# Side-chain requirements of a minibinder against Rpo6

The target is DNA-directed RNA polymerase subunit Rpo6 from Nitrososphaerota, modelled with this sequence: MNKEENKEEFKIEVGPSKLTRFERAKIIGSRSLQISLGAPAFIKIPKDINDPIHVAIKELAAGSVPLSIRRAYPNGKSQNIPIEKLL

The starting design is a 67-residue minibinder: MKITFEDDTITVEDYLEFSEEDRDIADRFVAKVFKENIKNPKLKLILAGGGGTYTYEDFAILVEENQ

A model of the two together, with the target as the first chain:
Amino acid sequence: MNKEENKEEFKIEVGPSKLTRFERAKIIGSRSLQISLGAPAFIKIPKDINDPIHVAIKELAAGSVPLSIRRAYPNGKSQNIPIEKLL
Amino acid sequence: MKITFEDDTITVEDYLEFSEEDRDIADRFVAKVFKENIKNPKLKLILAGGGGTYTYEDFAILVEENQ
């Protein structure tokens, strides 16, 4: 068991503790574009998957997307959050 | 919760501050408007209060993921 839930866990201070479905769509779109332009995938690609969008979907499900998002309230409070912290 | 749809734009106020229940309700409403406007590529979503702006292309990815 490799779950890291000690007291030093990253804290989400802006927005919900999980990706919103709309954030997921943006991430999938961005990652699939990177893959279509030649970026290596960070998962083993199943034989029945041959398009960048579905590769990105599988990467995100595996927690292997190497991206962060920035959330910001209108008052200026903001946070850069690695995607793995919102899965 | 305040949701409006005018000028091809769905606006949801204070989305990042919603409870899980309210977020689910809002998400379903947005999905319904998208389905009713599937032929309108100018459809846009604004999650006011820091939730971001999402285009028709983003909605298409949501449909693809649910297959």

The site centres on a helical stretch of the target from Arg21 to Gly29, which presents Phe22, Ala25 and Ile28 among charged side chains. Target Ile53, His54 and Ile57 add a second helical patch. The remainder comprises loop residues Val14 to Pro16 and Thr20, and a strand from Arg71 to Tyr73 followed by Pro74.

All structures and binding effects here are computed rather than measured, and may be mistaken. Each step is compared with the parent, the best design up to that point.

## Around the target's central helix

Step 1 makes p.Asp58Asn in the binder's second helix, and the predicted effect is neutral. Asp58 lies against target Lys26 and forms a salt bridge with it. Asparagine, similar in shape but uncharged, keeps the packing and gives up the bridge, which suggests that the charge contributes little. The parent retains aspartate.

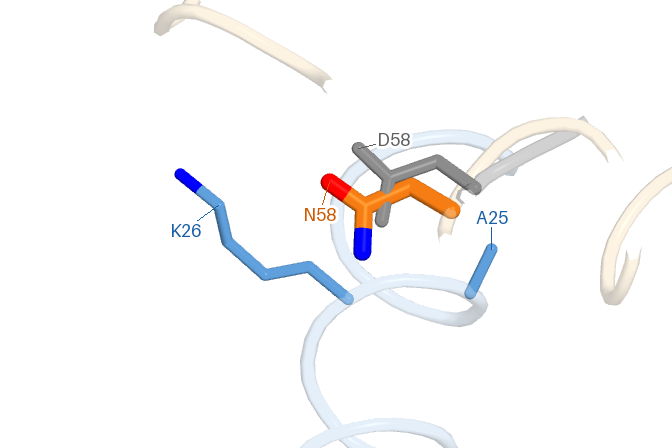
The p.Asp58Asn edit beside target Ala25 and Lys26, with the old side chain in gray, the new one in orange and target residues in blue. In every panel, a dashed line is a polar contact in that particular model; the discussion ignores those that don't recur across predictions.

For p.Leu62Phe, a turn further along that helix, the predicted effect in step 2 is positive. Leucine touches target Arg21, Phe22 and Ala25. Phenylalanine keeps Arg21 and Phe22, and binder Asn66 gains a hydrogen bond to Arg21. A broad ring may suit the flat guanidinium and aromatic groups here, although the new bond could also contribute. This variant becomes the parent.

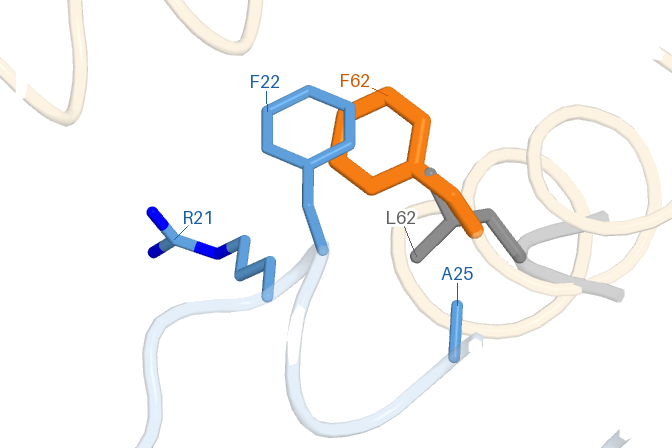
The p.Leu62Phe edit with target Arg21, Phe22 and Ala25.

Step 3 introduces p.Tyr15Leu in a binder loop, with a strongly negative predicted effect. Tyr15 rests against target Thr20 and Phe22, whereas the leucine variant cannot be placed reliably on the target. Leucine is hydrophobic but may lack the reach and flat face that this surface requires. Tyrosine stays.

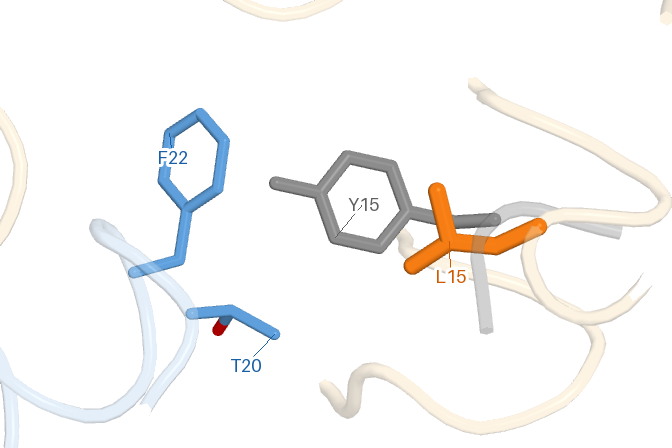
The p.Tyr15Leu edit, overlaid on the parent's pose, near target Thr20 and Phe22.

In step 4, p.Tyr54Met alters the binder's fourth strand, and the predicted effect is negative. Tyrosine spans target Phe22 and Lys26, while methionine reaches only Phe22. An aromatic ring can offer a platform for lysine's long aliphatic chain, and its removal plausibly explains the decline. The edit is set aside.

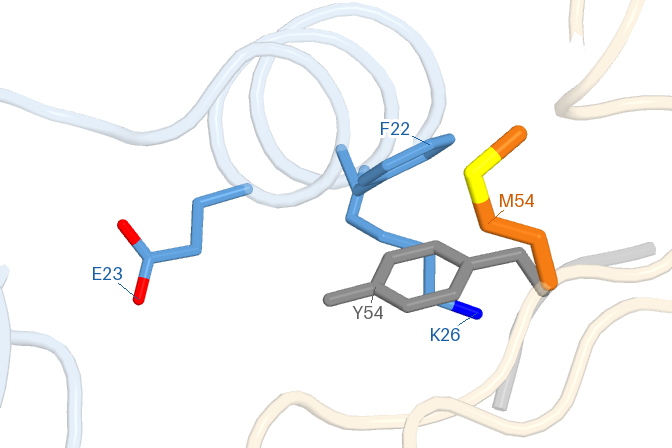
The p.Tyr54Met edit with target Phe22, Glu23 and Lys26.

Step 5 places p.Glu65Leu near the end of the second helix, and here the predicted effect is positive. Glutamate forms a salt bridge with target Arg24; leucine instead settles against target Ala25, Ile28 and Ile57. Binder Phe59 also comes into contact with target Phe22. Covering this nonpolar patch is probably worth more than an ion pair that competes with water. Leu65 joins Phe62 in the parent.

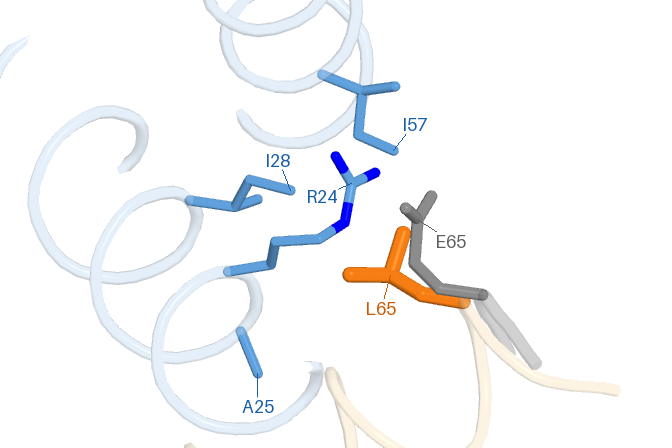
The p.Glu65Leu edit among target Arg24, Ala25, Ile28 and Ile57.

## The target's strand and the Phe22 surface

Step 6 combines p.Leu45Val/p.Gly49Gln/p.Phe62Gln, for a strongly negative predicted effect. In the parent, Leu45 of the third strand meets target Phe22, Phe62 meets target Arg21 and Phe22, and loop residue Gly49 grazes target Ala72 to Pro74. The variant yields no dependable complex and is dropped. A shorter residue at 45 and a polar one at 62 could loosen the enclosure of Phe22, and glutamine could crowd the loop, but the contributions cannot be separated.

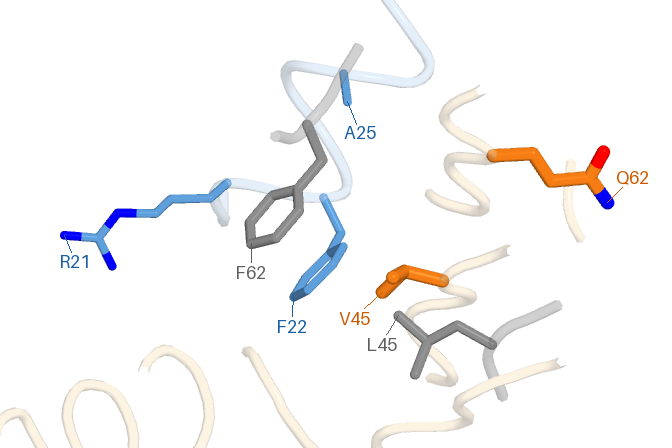
The p.Leu45Val/p.Phe62Gln edits, overlaid on the parent's pose, with target Arg21, Phe22 and Ala25.

The loop edit of step 7, p.Gly50Ser, has a negative predicted effect. Glycine only brushes target Ala72, and serine makes similarly faint contact with Arg70, Arg71 and Ala72. Meanwhile binder Leu16 shifts from target Tyr73 to Arg71, and binder Glu17 takes up contact with Tyr73. These exchanges do not clearly explain the loss, though the loop may need glycine's backbone freedom. Gly50 is retained.

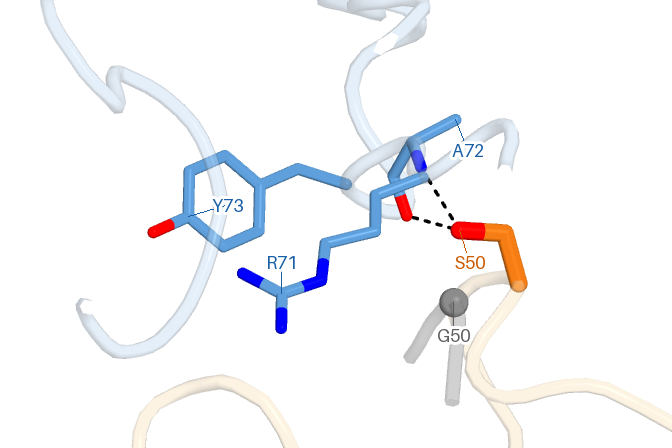
The p.Gly50Ser edit beside target Arg71, Ala72 and Tyr73.

With p.Leu45Ala alone, in step 8, the predicted effect is strongly negative. Leucine extends from the third strand to target Phe22; with alanine, no credible binding arrangement emerges. Truncation probably leaves a gap beside the ring, and may also weaken the binder's own core. The parent keeps Leu45, which evidently matters independently of the other positions edited in step 6.

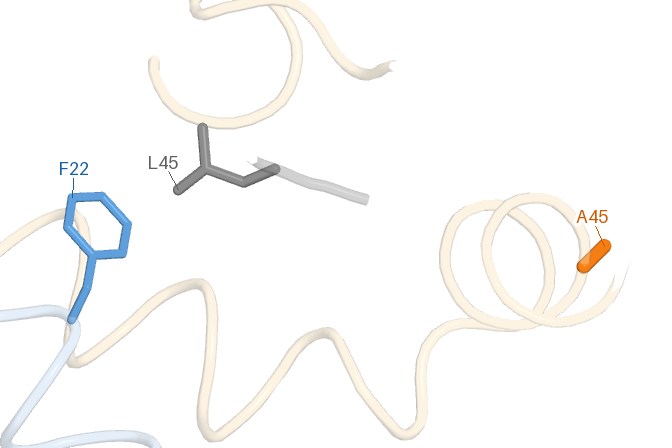
The p.Leu45Ala edit, overlaid on the parent's pose, next to target Phe22.

Step 9 brings p.Asp58Pro to the second helix, and its predicted effect is negative by a wide margin. Aspartate packs and pairs with target Lys26, but the proline variant's position on the target is uncertain. Since asparagine is tolerated, lost charge is an unlikely explanation. More probably proline, with its constrained ring and missing amide hydrogen, disturbs the local backbone. It is not adopted.

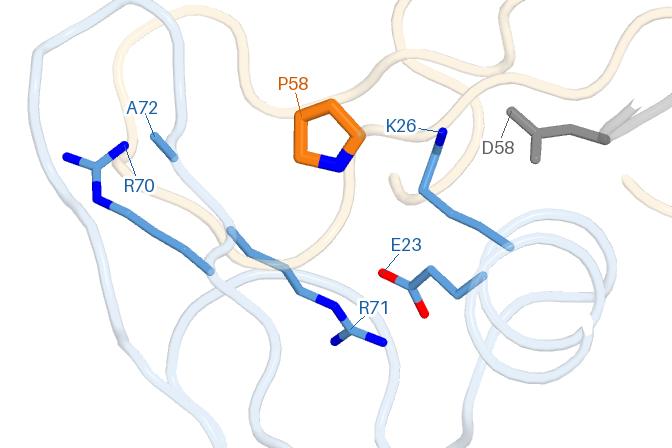
The p.Asp58Pro edit, overlaid on the parent's pose, with target Glu23, Lys26, Arg70, Arg71 and Ala72.

In step 10, p.Phe62Met has an essentially neutral predicted effect. Methionine preserves the contacts with target Arg21 and Phe22 and adds Ala25, while binder Tyr15 loses touch with Phe22. Aromaticity thus seems dispensable at 62. Leucine touches the same target residues as methionine yet falls behind phenylalanine in step 2, so reach or shape may matter. Phe62 remains.

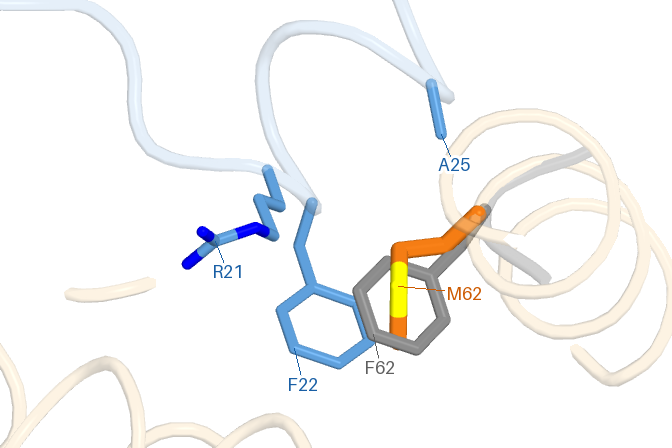
The p.Phe62Met edit with target Arg21, Phe22 and Ala25.

## The Pro16 loop, Lys26 and the second helical patch

Step 11 reverses a charge in the binder's first helix through p.Glu20Lys, with no appreciable predicted effect. Glutamate skims target Pro16, and lysine finds no lasting partner. Elsewhere, binder Asp27 gains contact with target Phe22 as binder Phe59 loses it. Position 20 appears too peripheral for its charge to matter, and the parent is unchanged.

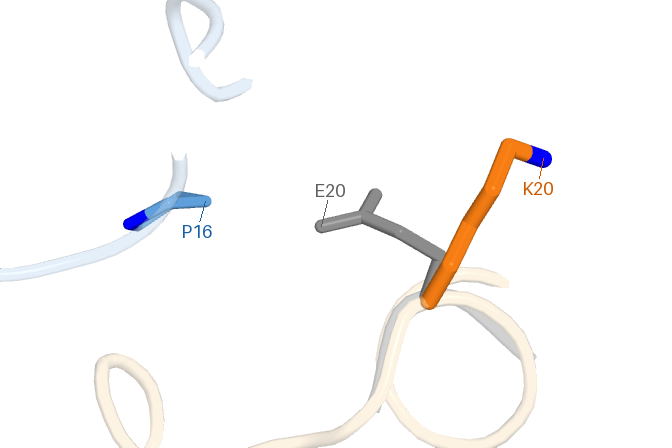
The p.Glu20Lys edit near target Pro16.

For p.Asp58Trp, in step 12, the predicted effect is strongly negative. The compact aspartate sits against target Lys26, whereas the tryptophan variant has no trustworthy docked structure. Taken with the asparagine and proline results, this suggests a position suited to a small polar residue, with little room for an indole ring. Asp58 stays.

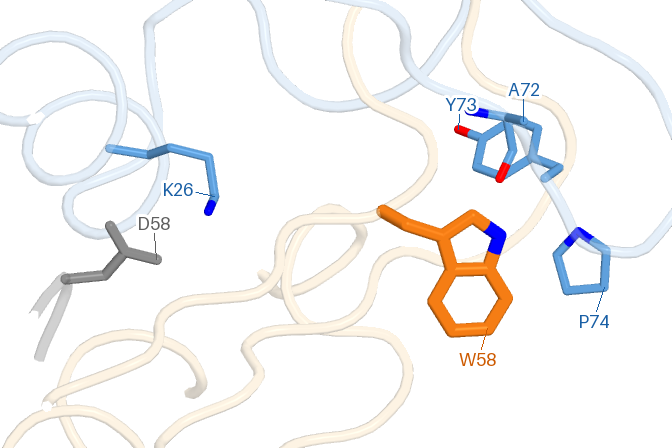
The p.Asp58Trp edit, overlaid on the parent's pose, with target Lys26, Ala72, Tyr73 and Pro74.

Step 13 joins a loop edit to two in the second helix, p.Glu17Leu/p.Phe59Leu/p.Glu64Trp, and the predicted effect is strongly positive. Neither glutamate holds a steady target contact in the parent. Leu17 now lies against target Tyr73 and Pro74, Trp64 covers target Ile53, His54 and Ile57, and Leu59 maintains the contact with target Phe22.

The surroundings adjust as well. Binder Gly50 forms a backbone-to-backbone hydrogen bond with target Ala72, and binder Leu16 reaches target Arg71. Binder Asp27 shifts its packing from target Arg21 to Phe22, which binder Leu47 no longer touches. Added hydrophobic coverage on both flanks of the site is a plausible cause of the gain, but this step cannot apportion the credit. All three edits pass into the parent.

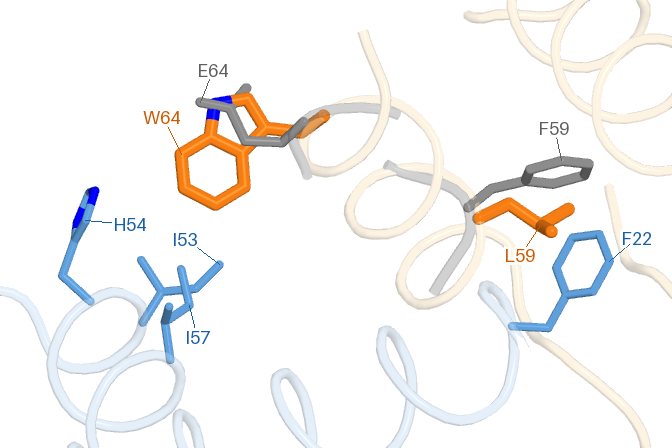
The p.Phe59Leu/p.Glu64Trp edits with target Phe22, Ile53, His54 and Ile57.

In step 14, p.Glu20Ile/p.Arg23Glu/p.Asp58Leu changes both binder helices and has a large negative predicted effect. In the parent, Arg23 leans on target Pro16, Glu20 lightly touches it, and Asp58 pairs with target Lys26. No reliable complex is obtained for the variant, which is discarded. Leucine at 58 departs from the small polar residues tolerated there, but the first-helix edits, including the charge reversal at 23, could also be responsible.

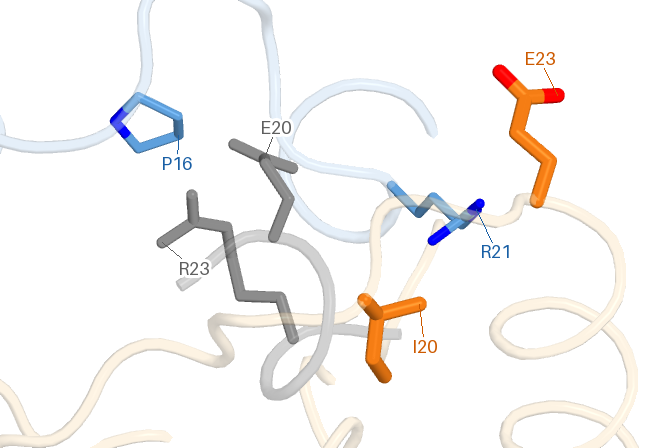
The p.Glu20Ile/p.Arg23Glu edits, overlaid on the parent's pose, near target Pro16 and Arg21.

## From Tyr73 and Pro74 to the helical face

Step 15 makes p.Leu17Asp, and the predicted effect is negative. Leucine's packing against target Tyr73 and Pro74 gives way to a hydrogen bond with Tyr73. The backbone bond between binder Gly50 and target Ala72 disappears, although binder Leu47 regains target Phe22. The tyrosine and proline rings seem better served by a nonpolar partner than by a carboxylate that is costly to desolvate. Leu17 is kept.

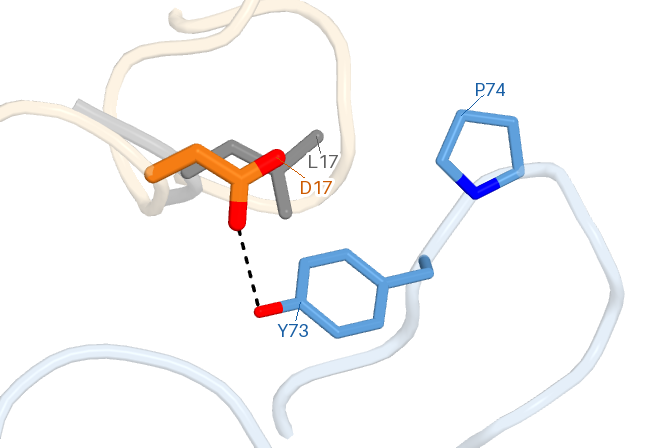
The p.Leu17Asp edit beside target Tyr73 and Pro74.

The second-helix edit p.Ile61Met, in step 16, is about neutral in its predicted effect. Both side chains touch target Ala25 and Ile53, though with methionine binder Trp64 loses contact with target Ile57. The position appears to accept either a branched or a flexible hydrophobic residue, and the parent continues with isoleucine.

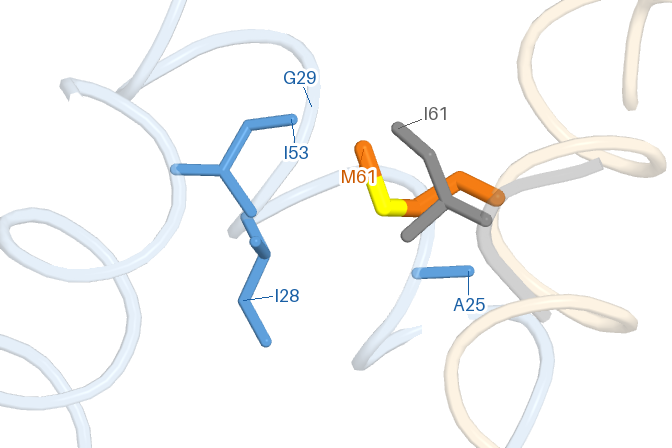
The p.Ile61Met edit among target Ala25, Ile28, Gly29 and Ile53.

Step 17 applies p.Arg23Tyr/p.Gly51Ile/p.Tyr54Ile across the first helix and fourth strand; the predicted effect is strongly negative. The parent's Arg23 contacts target Pro16, its Gly51 just reaches target Ala72, and its Tyr54 spans target Phe22 and Lys26. The variant cannot be positioned with confidence and is not retained. Harm from removing the Tyr54 ring would agree with step 4, but added bulk at 51 or the change at 23 may contribute.

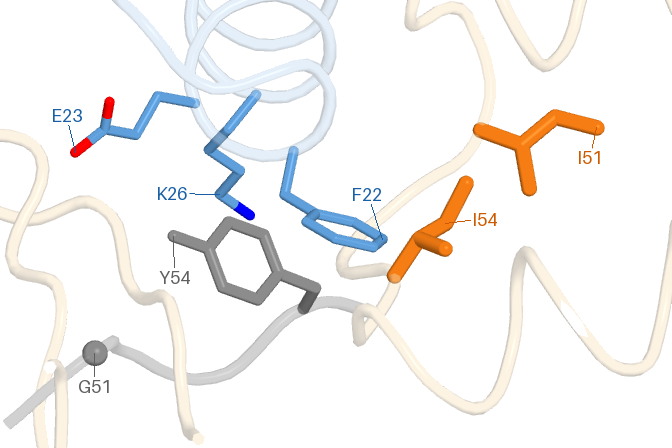
The p.Gly51Ile/p.Tyr54Ile edits, overlaid on the parent's pose, with target Phe22, Glu23 and Lys26.

## The interface as a whole

The best design overall is that of step 13. It carries p.Glu17Leu/p.Phe59Leu/p.Leu62Phe/p.Glu64Trp/p.Glu65Leu, with a strongly positive predicted effect relative to the start and a confidently modelled interface.

Its sequence is: MKITFEDDTITVEDYLLFSEEDRDIADRFVAKVFKENIKNPKLKLILAGGGGTYTYEDLAIFVWLNQ

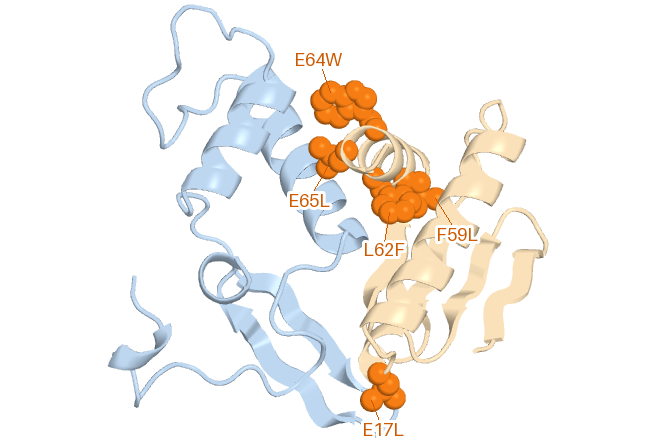
The whole final complex, with the target in pale blue, the binder in pale orange and side chains that differ from the start as orange spheres.

The predictions favor a binder that surrounds target Phe22 with substantial hydrophobic side chains. On the binder, this means tyrosine at 15 and 54, leucine at 45, and phenylalanine or methionine at 62, with Val30 and Leu59 also in contact. They further favor nonpolar coverage of the flanks: Leu65 against target Ala25, Ile28 and Ile57, isoleucine or methionine at 61, and Leu17 against target Tyr73 and Pro74. Binder Trp64 over the second helical patch fits this pattern, although it is assessed only in combination.

Polar contacts complete the modelled interface. Binder Asp24, Asp27 and Asn66 engage target Arg21, and binder Thr53 makes a backbone hydrogen bond to target Lys26, though none of these positions is varied. Binder position 58 does best with aspartate or asparagine, and position 50 with glycine rather than serine. The predictions argue against shrinking Leu45 to alanine, exchanging Tyr15 or Tyr54 for nonaromatic residues, putting proline or tryptophan at 58, and presenting acidic side chains at 17 or 65, where the target offers nonpolar surface.